Client: My target is an SGNH/GDSL hydrolase family protein from Schumannella, possibly just one domain of it: MSPRPVLFLGDSITDAGRRDDPEGLGSGWVRLVHDVLRERGDERPILNRGISGDRAVDLARRWQSDAIDLDPELLTVYVGVNDTWRRFDSGLETSAGEFESVYAGLLRDSLAHGHPALVLVEPFLVPVTPEQEGWMPDLDGKRAAVDRLAGEFDAVFVPLQTVLGLAARVHGPEAIAADGVHPTPLGAELIAEAWLAAVGVGPRAAD

My starting binder is a nanobody, numbered sequentially rather than by an antibody scheme: DVQLQASGGGSVQAGGSLRLSCVASQNISDFYAVGWYRQVPGSQRERVALIYNDLTGYAGSVEGRFTISRDNAKNSIYLQMNNLKPEDSAVYYCRARSRRNYWGQGTQVTVSS

Co-folded model of the target and the binder:
Amino acid sequence: MSPRPVLFLGDSITDAGRRDDPEGLGSGWVRLVHDVLRERGDERPILNRGISGDRAVDLARRWQSDAIDLDPELLTVYVGVNDTWRRFDSGLETSAGEFESVYAGLLRDSLAHGHPALVLVEPFLVPVTPEQEGWMPDLDGKRAAVDRLAGEFDAVFVPLQTVLGLAARVHGPEAIAADGVHPTPLGAELIAEAWLAAVGVGPRAAD
Amino acid sequence: DVQLQASGGGSVQAGGSLRLSCVASQNISDFYAVGWYRQVPGSQRERVALIYNDLTGYAGSVEGRFTISRDNAKNSIYLQMNNLKPEDSAVYYCRARSRRNYWGQGTQVTVSS
Repeated sequence: MSPRPVLFLGDSITDAGRRDDPEGLGSGWVRLVHDVLRERGDERPILNRGISGDRAVDLARRWQSDAIDLDPELLTVYVGVNDTWRRFDSGLETSAGEFESVYAGLLRDSLAHGHPALVLVEPFLVPVTPEQEGWMPDLDGKRAAVDRLAGEFDAVFVPLQTVLGLAARVHGPEAIAADGVHPTPLGAELIAEAWLAAVGVGPRAAD
Repeated sequence: DVQLQASGGGSVQAGGSLRLSCVASQNISDFYAVGWYRQVPGSQRERVALIYNDLTGYAGSVEGRFTISRDNAKNSIYLQMNNLKPEDSAVYYCRARSRRNYWGQGTQVTVSS
């Protein structure tokens, strides 16, 4: 029997060119996590199923093929910034309640079909324009929803707004995400480190 | 099983201070994240403050007024709340995260104008 994979679902931040990568990992934070896990002797398959632009409803449309059928041991979900962004660039609003309801459905379906361990990544924004500062109230509701879902489903929670927001105070927001949304190499390192710390695979003495 | 015992709530005039405490039944260093949440009737719990490893984060509404800390030797998490406002009135809950999520019992904070 093949070992069950470590699976990453999300949007452009997770995609990070994985669909053009012969190894299927991309050049972002999932690649960095992969490299650390391999260094630590973790031989489980690592699968990136990020798709640029995806919202929670877009994940739902492909959940059977890209999540359930892959039978992950550990399932990471990282979505929400596009759900907010589409309101402001296209008038396509997803409320925090709608987002939470769709997201909860994904988690229930996965638990019913393979019972993976769950990791939920808080969507972040580090505003670089006044317009993006105006997105924050909408995204705050979705961030709170992810936090509630992590509690409800006993999932590991990765608090990216805290991690990247603090780094943005030190280095400036553009150093973390040049457009406020897509991480730089430094932003990707911080995301990977945050994930590893929450999952308990890290270089710290707590190992 | 982990138990969290929260205390330190009470009534205070606007501009006053309170310090909340939360004592864990096990080593608090075993948690990757600890924090304080609050809830007003009819609303969801909201995160007020978080310690994630060595990093701290705050809700915008309390930043500069509230300070979260922990004392691993005493298995305790604290929330120092200064310059309290009526909007801070809520039931406050401590939380600890490992492979499971643990909540303390609520402690009421009431701020009078």

Where does it sit?

Consultant: On a largely hydrophobic stretch of the target, including Val156, Phe157, Pro159, Val163 and Ala198, with acidic Glu122, Asp147 and Asp154 alongside. Every structure and binding effect here is predicted, not measured. Each candidate is compared with the parent sequence, meaning the best design so far.

Client: First is p.Arg100His in CDR3, where the binder's arginine rests against target Asp154. What happens to binding?

Consultant: Predicted binding increases. Histidine keeps that contact and adds a hydrogen bond to Asp154, which probably explains the gain. This becomes the parent sequence.

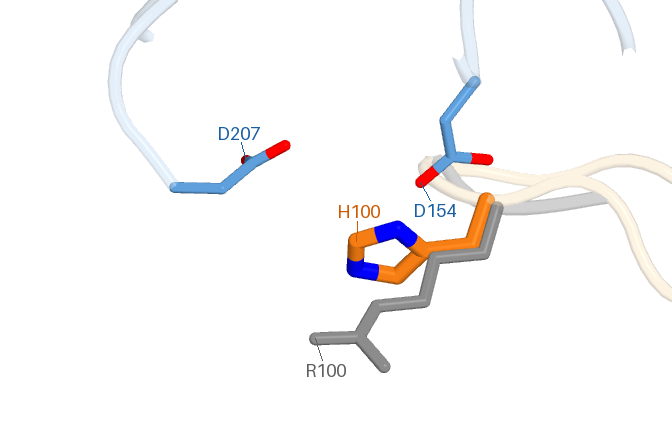
The p.Arg100His change near target Asp154 and Asp207, with the old side chain gray, the new orange and target residues blue. Each close-up shows one of several predicted models, with close polar atoms joined by dashes; only those that persist from model to model count as bonds in the text.

Client: Binder Arg99, next door, only grazes target Asp154. Does p.Arg99Gln bind better or worse?

Consultant: Neither; the prediction is about the same. Glutamine is just as peripheral, so the charge seems dispensable. Arg99 stays.

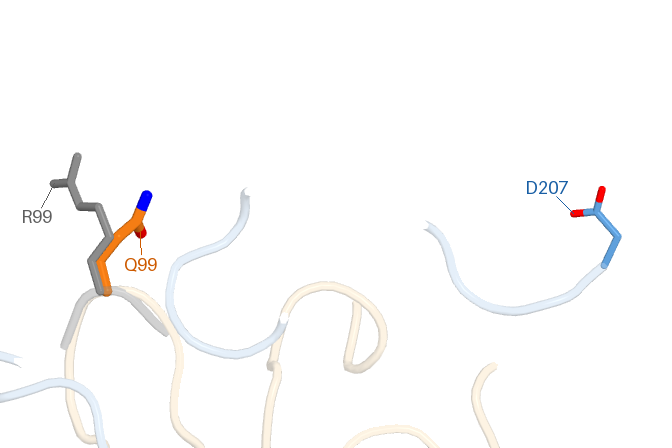
The p.Arg99Gln change near target Asp207.

Client: In CDR1, Tyr32 lies against target Val156 and Ala198 and hydrogen-bonds to the Phe157 backbone. Tell me plainly whether p.Tyr32Gly helps or harms.

Consultant: It harms predicted binding severely, leaving no reliable docked arrangement. Glycine presumably gives up those contacts with nothing in return, and may loosen the loop.

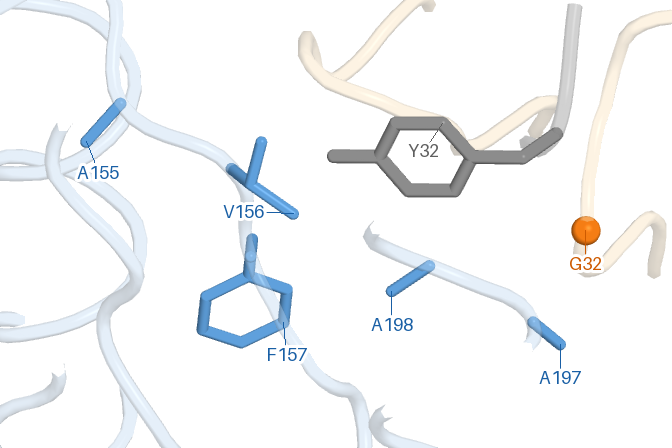
The p.Tyr32Gly change near target Val156, Phe157 and Ala198.

Client: Next is p.Tyr52Phe + p.Arg97Gln. Tyr52 in CDR2 covers target Pro159, Val163, Ala194, Ala197 and Ala198, hydrogen-bonding to the Ala194 and Ala198 backbones. Arg97 forms a salt bridge with Asp147 and touches Phe157. What happens?

Consultant: Computed binding increases, and both changes carry forward. Phe52 keeps most of the hydrophobic contacts without the hydrogen bonds, while Gln97 loses the salt bridge and only brushes Phe157. Binder Arg47 also ends up near the like-charged target Arg143. These contacts don't explain the gain, and neither change can be credited alone.

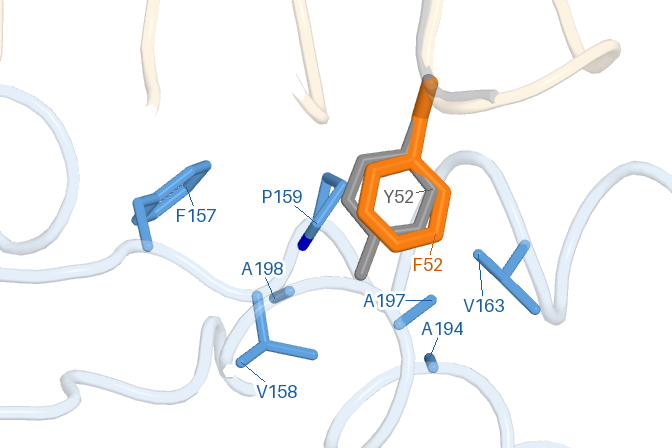
The p.Tyr52Phe change near target Pro159, Val163, Ala194 and Ala198.

Client: Binder Ser98 hardly reaches target Val156. Is p.Ser98Ala better or worse?

Consultant: About the same in the model. Alanine is equally marginal, suggesting the hydroxyl contributes little. The parent sequence stands.

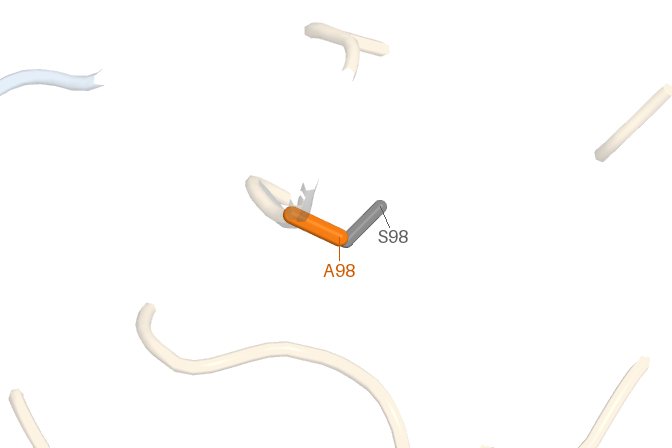
The p.Ser98Ala change, with no target residue close enough to draw.

Client: Does p.Asn53Leu + p.Ser98Ala help or harm? Binder Asn53 skims target Ala197, as Ser98 does Val156.

Consultant: Neither, really, by prediction. Leu53 settles against Ala197 and Ala98 remains marginal. That extra hydrophobic contact is apparently too minor to matter, so neither change is kept.

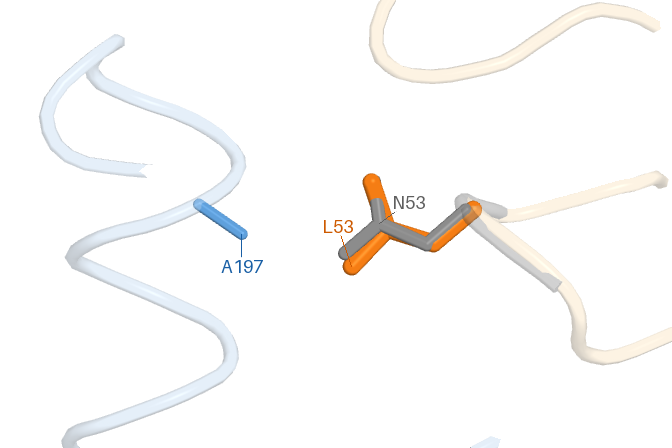
The p.Asn53Leu change near target Ala197.

Client: Consider p.Tyr32Lys + p.Leu50His + p.Arg95Val. Tyr32 meets target Val156, Phe157 and Ala198, Leu50 touches Pro159, and Arg95 forms a salt bridge with Asp147. What happens to binding?

Consultant: Predicted binding falls sharply. Lys32 touches Ala197 instead, and His50 keeps Pro159 while hydrogen-bonding to Thr162. Val95 makes no lasting contact, and binder Asn101 loses a hydrogen bond to Asp154. The missing salt bridge is a plausible cause, but it isn't isolated.

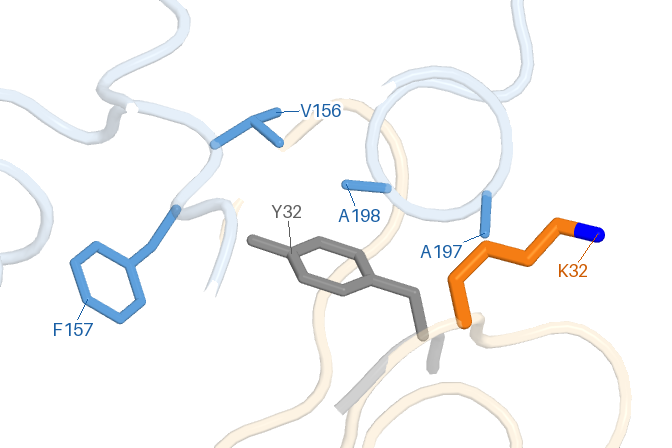
The p.Tyr32Lys change near target Val156, Phe157, Ala197 and Ala198.

Client: Would p.Thr56Ile bind better or worse? This CDR2 threonine lightly touches target Thr162 and Leu166.

Consultant: Neither; expected binding holds steady. Isoleucine gets no more involved, so its greater hydrophobicity probably goes unused. Thr56 stays.

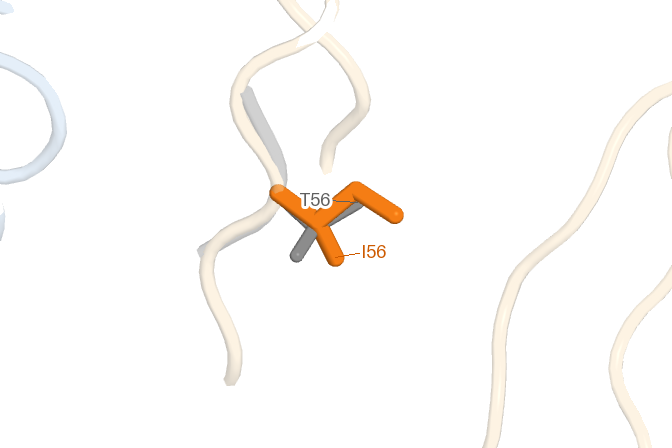
The p.Thr56Ile change, with no target residue near enough to show.

Client: Now p.Tyr32Ser + p.Ala33Leu + p.Gly57Ser. Tyr32 still meets target Val156, Phe157 and Ala198, Ala33 has no stable contact, and Gly57 grazes Thr162. Help or harm?

Consultant: It helps in the prediction, and becomes the parent sequence. Ser32 touches Ala197, Leu33 takes up Pro159, and Ser57 hydrogen-bonds to Thr162. Binder Leu50 moves from Pro159 to Thr162, while Gln97 gains Val156 and a hydrogen bond to the Phe157 backbone. Binder Arg47 leaves Arg143, and binder Glu63 loses its salt bridge to Arg169. Tyrosine seems replaceable when other residues take over its work, though no single change gets the credit.

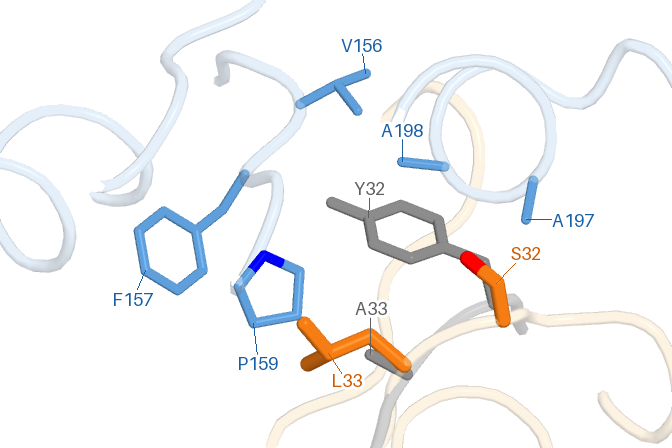
The p.Tyr32Ser + p.Ala33Leu changes near target Val156, Phe157, Pro159 and Ala197.

Client: What happens with p.Leu33Pro + p.Leu50Asp + p.Phe52Tyr? Leu33 contacts target Pro159, Leu50 contacts Thr162, and Phe52 covers Pro159, Val163, Ala194 and Ala198.

Consultant: Modelled binding decreases greatly, and the nanobody docks differently. Pro33 touches Pro159 and Thr162, Asp50 touches Thr162, and Tyr52 shifts to Val163 and Leu166. Tyrosine fitted here earlier, so I suspect the rigid proline or the new charge beside a hydrophobic surface.

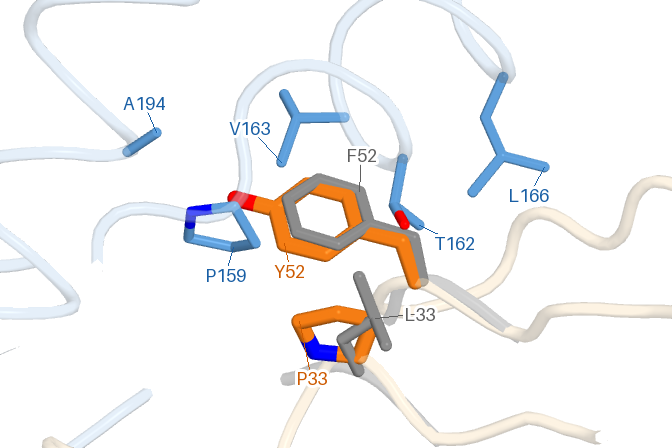
The p.Leu33Pro + p.Phe52Tyr changes near target Pro159, Thr162, Val163 and Leu166, with the old binder laid onto the new pose.

Client: Is p.Thr56Ser + p.His100Phe + p.Asn101Lys better or worse? Thr56 skims target Thr162 and Leu166, His100 hydrogen-bonds to Asp154, and Asn101 bonds to Asp154 through its own backbone and to the backbone of Ala155.

Consultant: Much worse, as computed. Ser56 just grazes Leu166, Phe100 has no persistent contact, and Lys101 lies against Ala150, Asp154 and Ala155 without the hydrogen bonds. Losing that polar network is the likely cost.

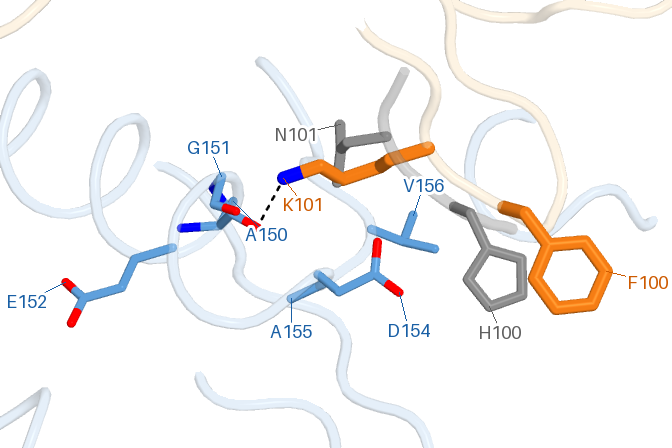
The p.His100Phe + p.Asn101Lys changes near target Ala150, Asp154 and Ala155.

Client: Does p.Phe52Met + p.Arg95Tyr help or harm? Phe52 sits on the target's patch around Pro159 and Ala198, and Arg95 pairs with Asp147.

Consultant: It harms predicted binding badly, and no trustworthy pose emerges. Flexible methionine may fill the patch less well than a ring, and tyrosine cannot supply the positive charge. Either could be responsible.

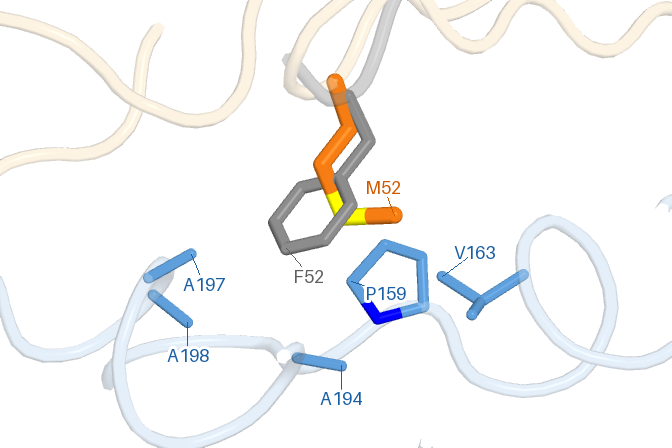
The p.Phe52Met change near target Pro159, Val163, Ala194 and Ala198, with the variant laid onto the earlier design's pose.

Client: Take p.Leu33Pro + p.Gln97Glu. Leu33 rests on target Pro159; Gln97 touches Val156 and Phe157 and hydrogen-bonds to the latter's backbone. What happens?

Consultant: Expected binding drops steeply. Pro33 loses Pro159 and only brushes Phe157, while Glu97 keeps glutamine's contacts. Proline may distort CDR1, though a negative charge near this acidic surface could also hurt.

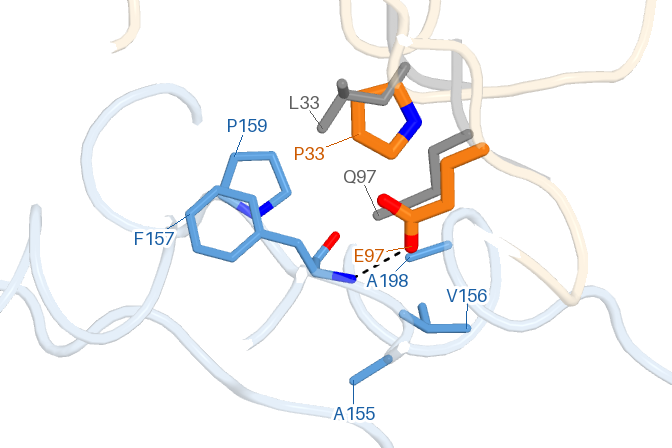
The p.Leu33Pro + p.Gln97Glu changes near target Val156, Phe157 and Pro159.

Client: Is p.Leu50Ala + p.Arg99Asn + p.His100Tyr better or worse? Leu50 touches target Thr162, Arg99 now skims Val156 and Val199, and His100 hydrogen-bonds to Asp154.

Consultant: Worse; predicted binding drops. Ala50 loses steady contact, Asn99 stays peripheral, and Tyr100 touches Asp154 without the hydrogen bond. Binder Ser32 gains Ala198, but Leu33 loses Pro159. The lost packing and hydrogen bond probably outweigh that gain.

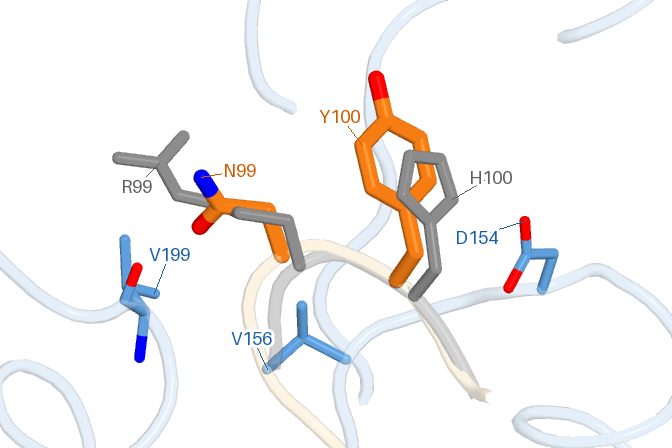
The p.Arg99Asn + p.His100Tyr changes near target Asp154, Val156 and Val199.

Client: Binder Ser57 sits against target Thr162 and hydrogen-bonds to it. Does p.Ser57Leu help or harm?

Consultant: It harms, according to the model. Leucine still touches Thr162, but its side chain cannot hydrogen-bond, and binder Leu50 loses its own Thr162 contact. A small polar residue appears to suit this spot.

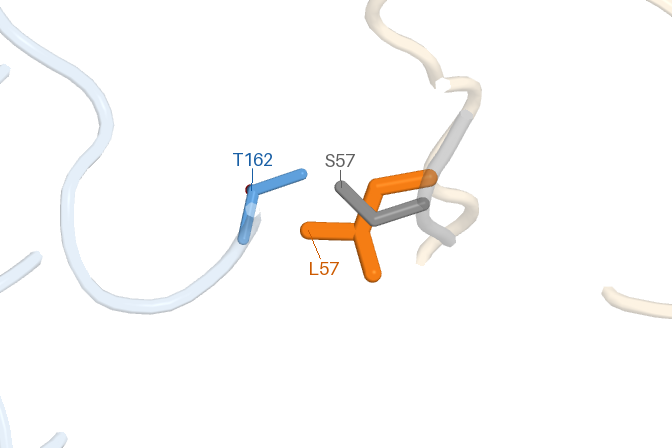
The p.Ser57Leu change near target Thr162.

Client: What happens with p.Arg95Pro + p.Ser98Thr? Arg95 forms its salt bridge with target Asp147, and Ser98 grazes Val156 and Ala198.

Consultant: Predicted binding decreases drastically, with no dependable placement on the target. Proline removes the charge and may strain the base of CDR3, making it the likelier cause, though threonine isn't tested alone.

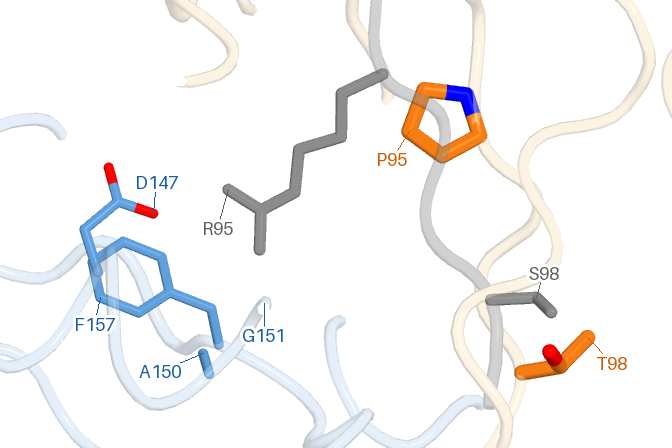
The p.Arg95Pro + p.Ser98Thr changes near target Asp147, Ala150, Gly151 and Phe157.

Client: Which design comes out best overall?

Consultant: The one carrying p.Tyr32Ser + p.Ala33Leu + p.Tyr52Phe + p.Gly57Ser + p.Arg97Gln + p.Arg100His. It is predicted to bind far better than the starting design, with a confidently modelled interface: DVQLQASGGGSVQAGGSLRLSCVASQNISDFSLVGWYRQVPGSQRERVALIFNDLTSYAGSVEGRFTISRDNAKNSIYLQMNNLKPEDSAVYYCRAQSRHNYWGQGTQVTVSS

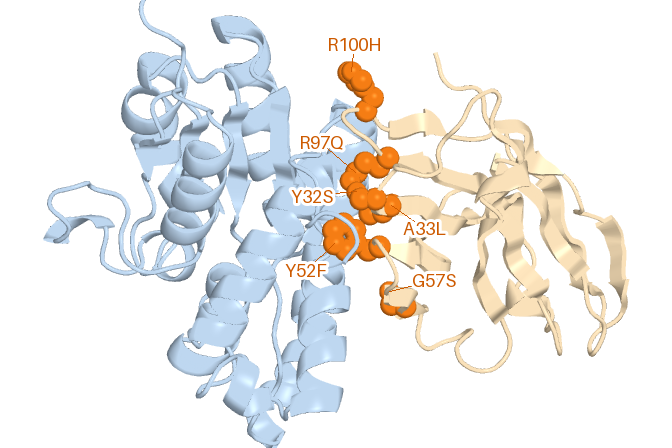
The whole final complex, with the target pale blue, the binder pale orange and side chains that differ from the start as orange spheres.

Client: So what does this target want from a binder?

Consultant: The predictions favor hydrophobic cover for its nonpolar stretch: binder Phe52 over Pro159, Val163, Ala194 and Ala198, Leu33 on Pro159, and Leu55 on Val163 and Leu166. Around that, they favor hydrogen-bonding side chains: Ser57 for target Thr162, supported by Leu50, neutral Gln97 for the Phe157 backbone, and His100 and Asn101 for Asp154 and Ala155.

The acidic side is met by binder Arg95 and framework Tyr37 at Asp147, and by Arg47 at both Glu122 and Asp147. Every candidate replacing Arg95 fares far worse in the predictions, although each carries other changes too.

The modest substitutions at binder positions 53, 56, 98 and 99 offer little. The predictions argue against glycine at 32 with nothing to compensate and leucine at 57. Less certainly, since these come only in combinations, they argue against proline at 33, acidic residues at 50 or 97, and phenylalanine or tyrosine at 100.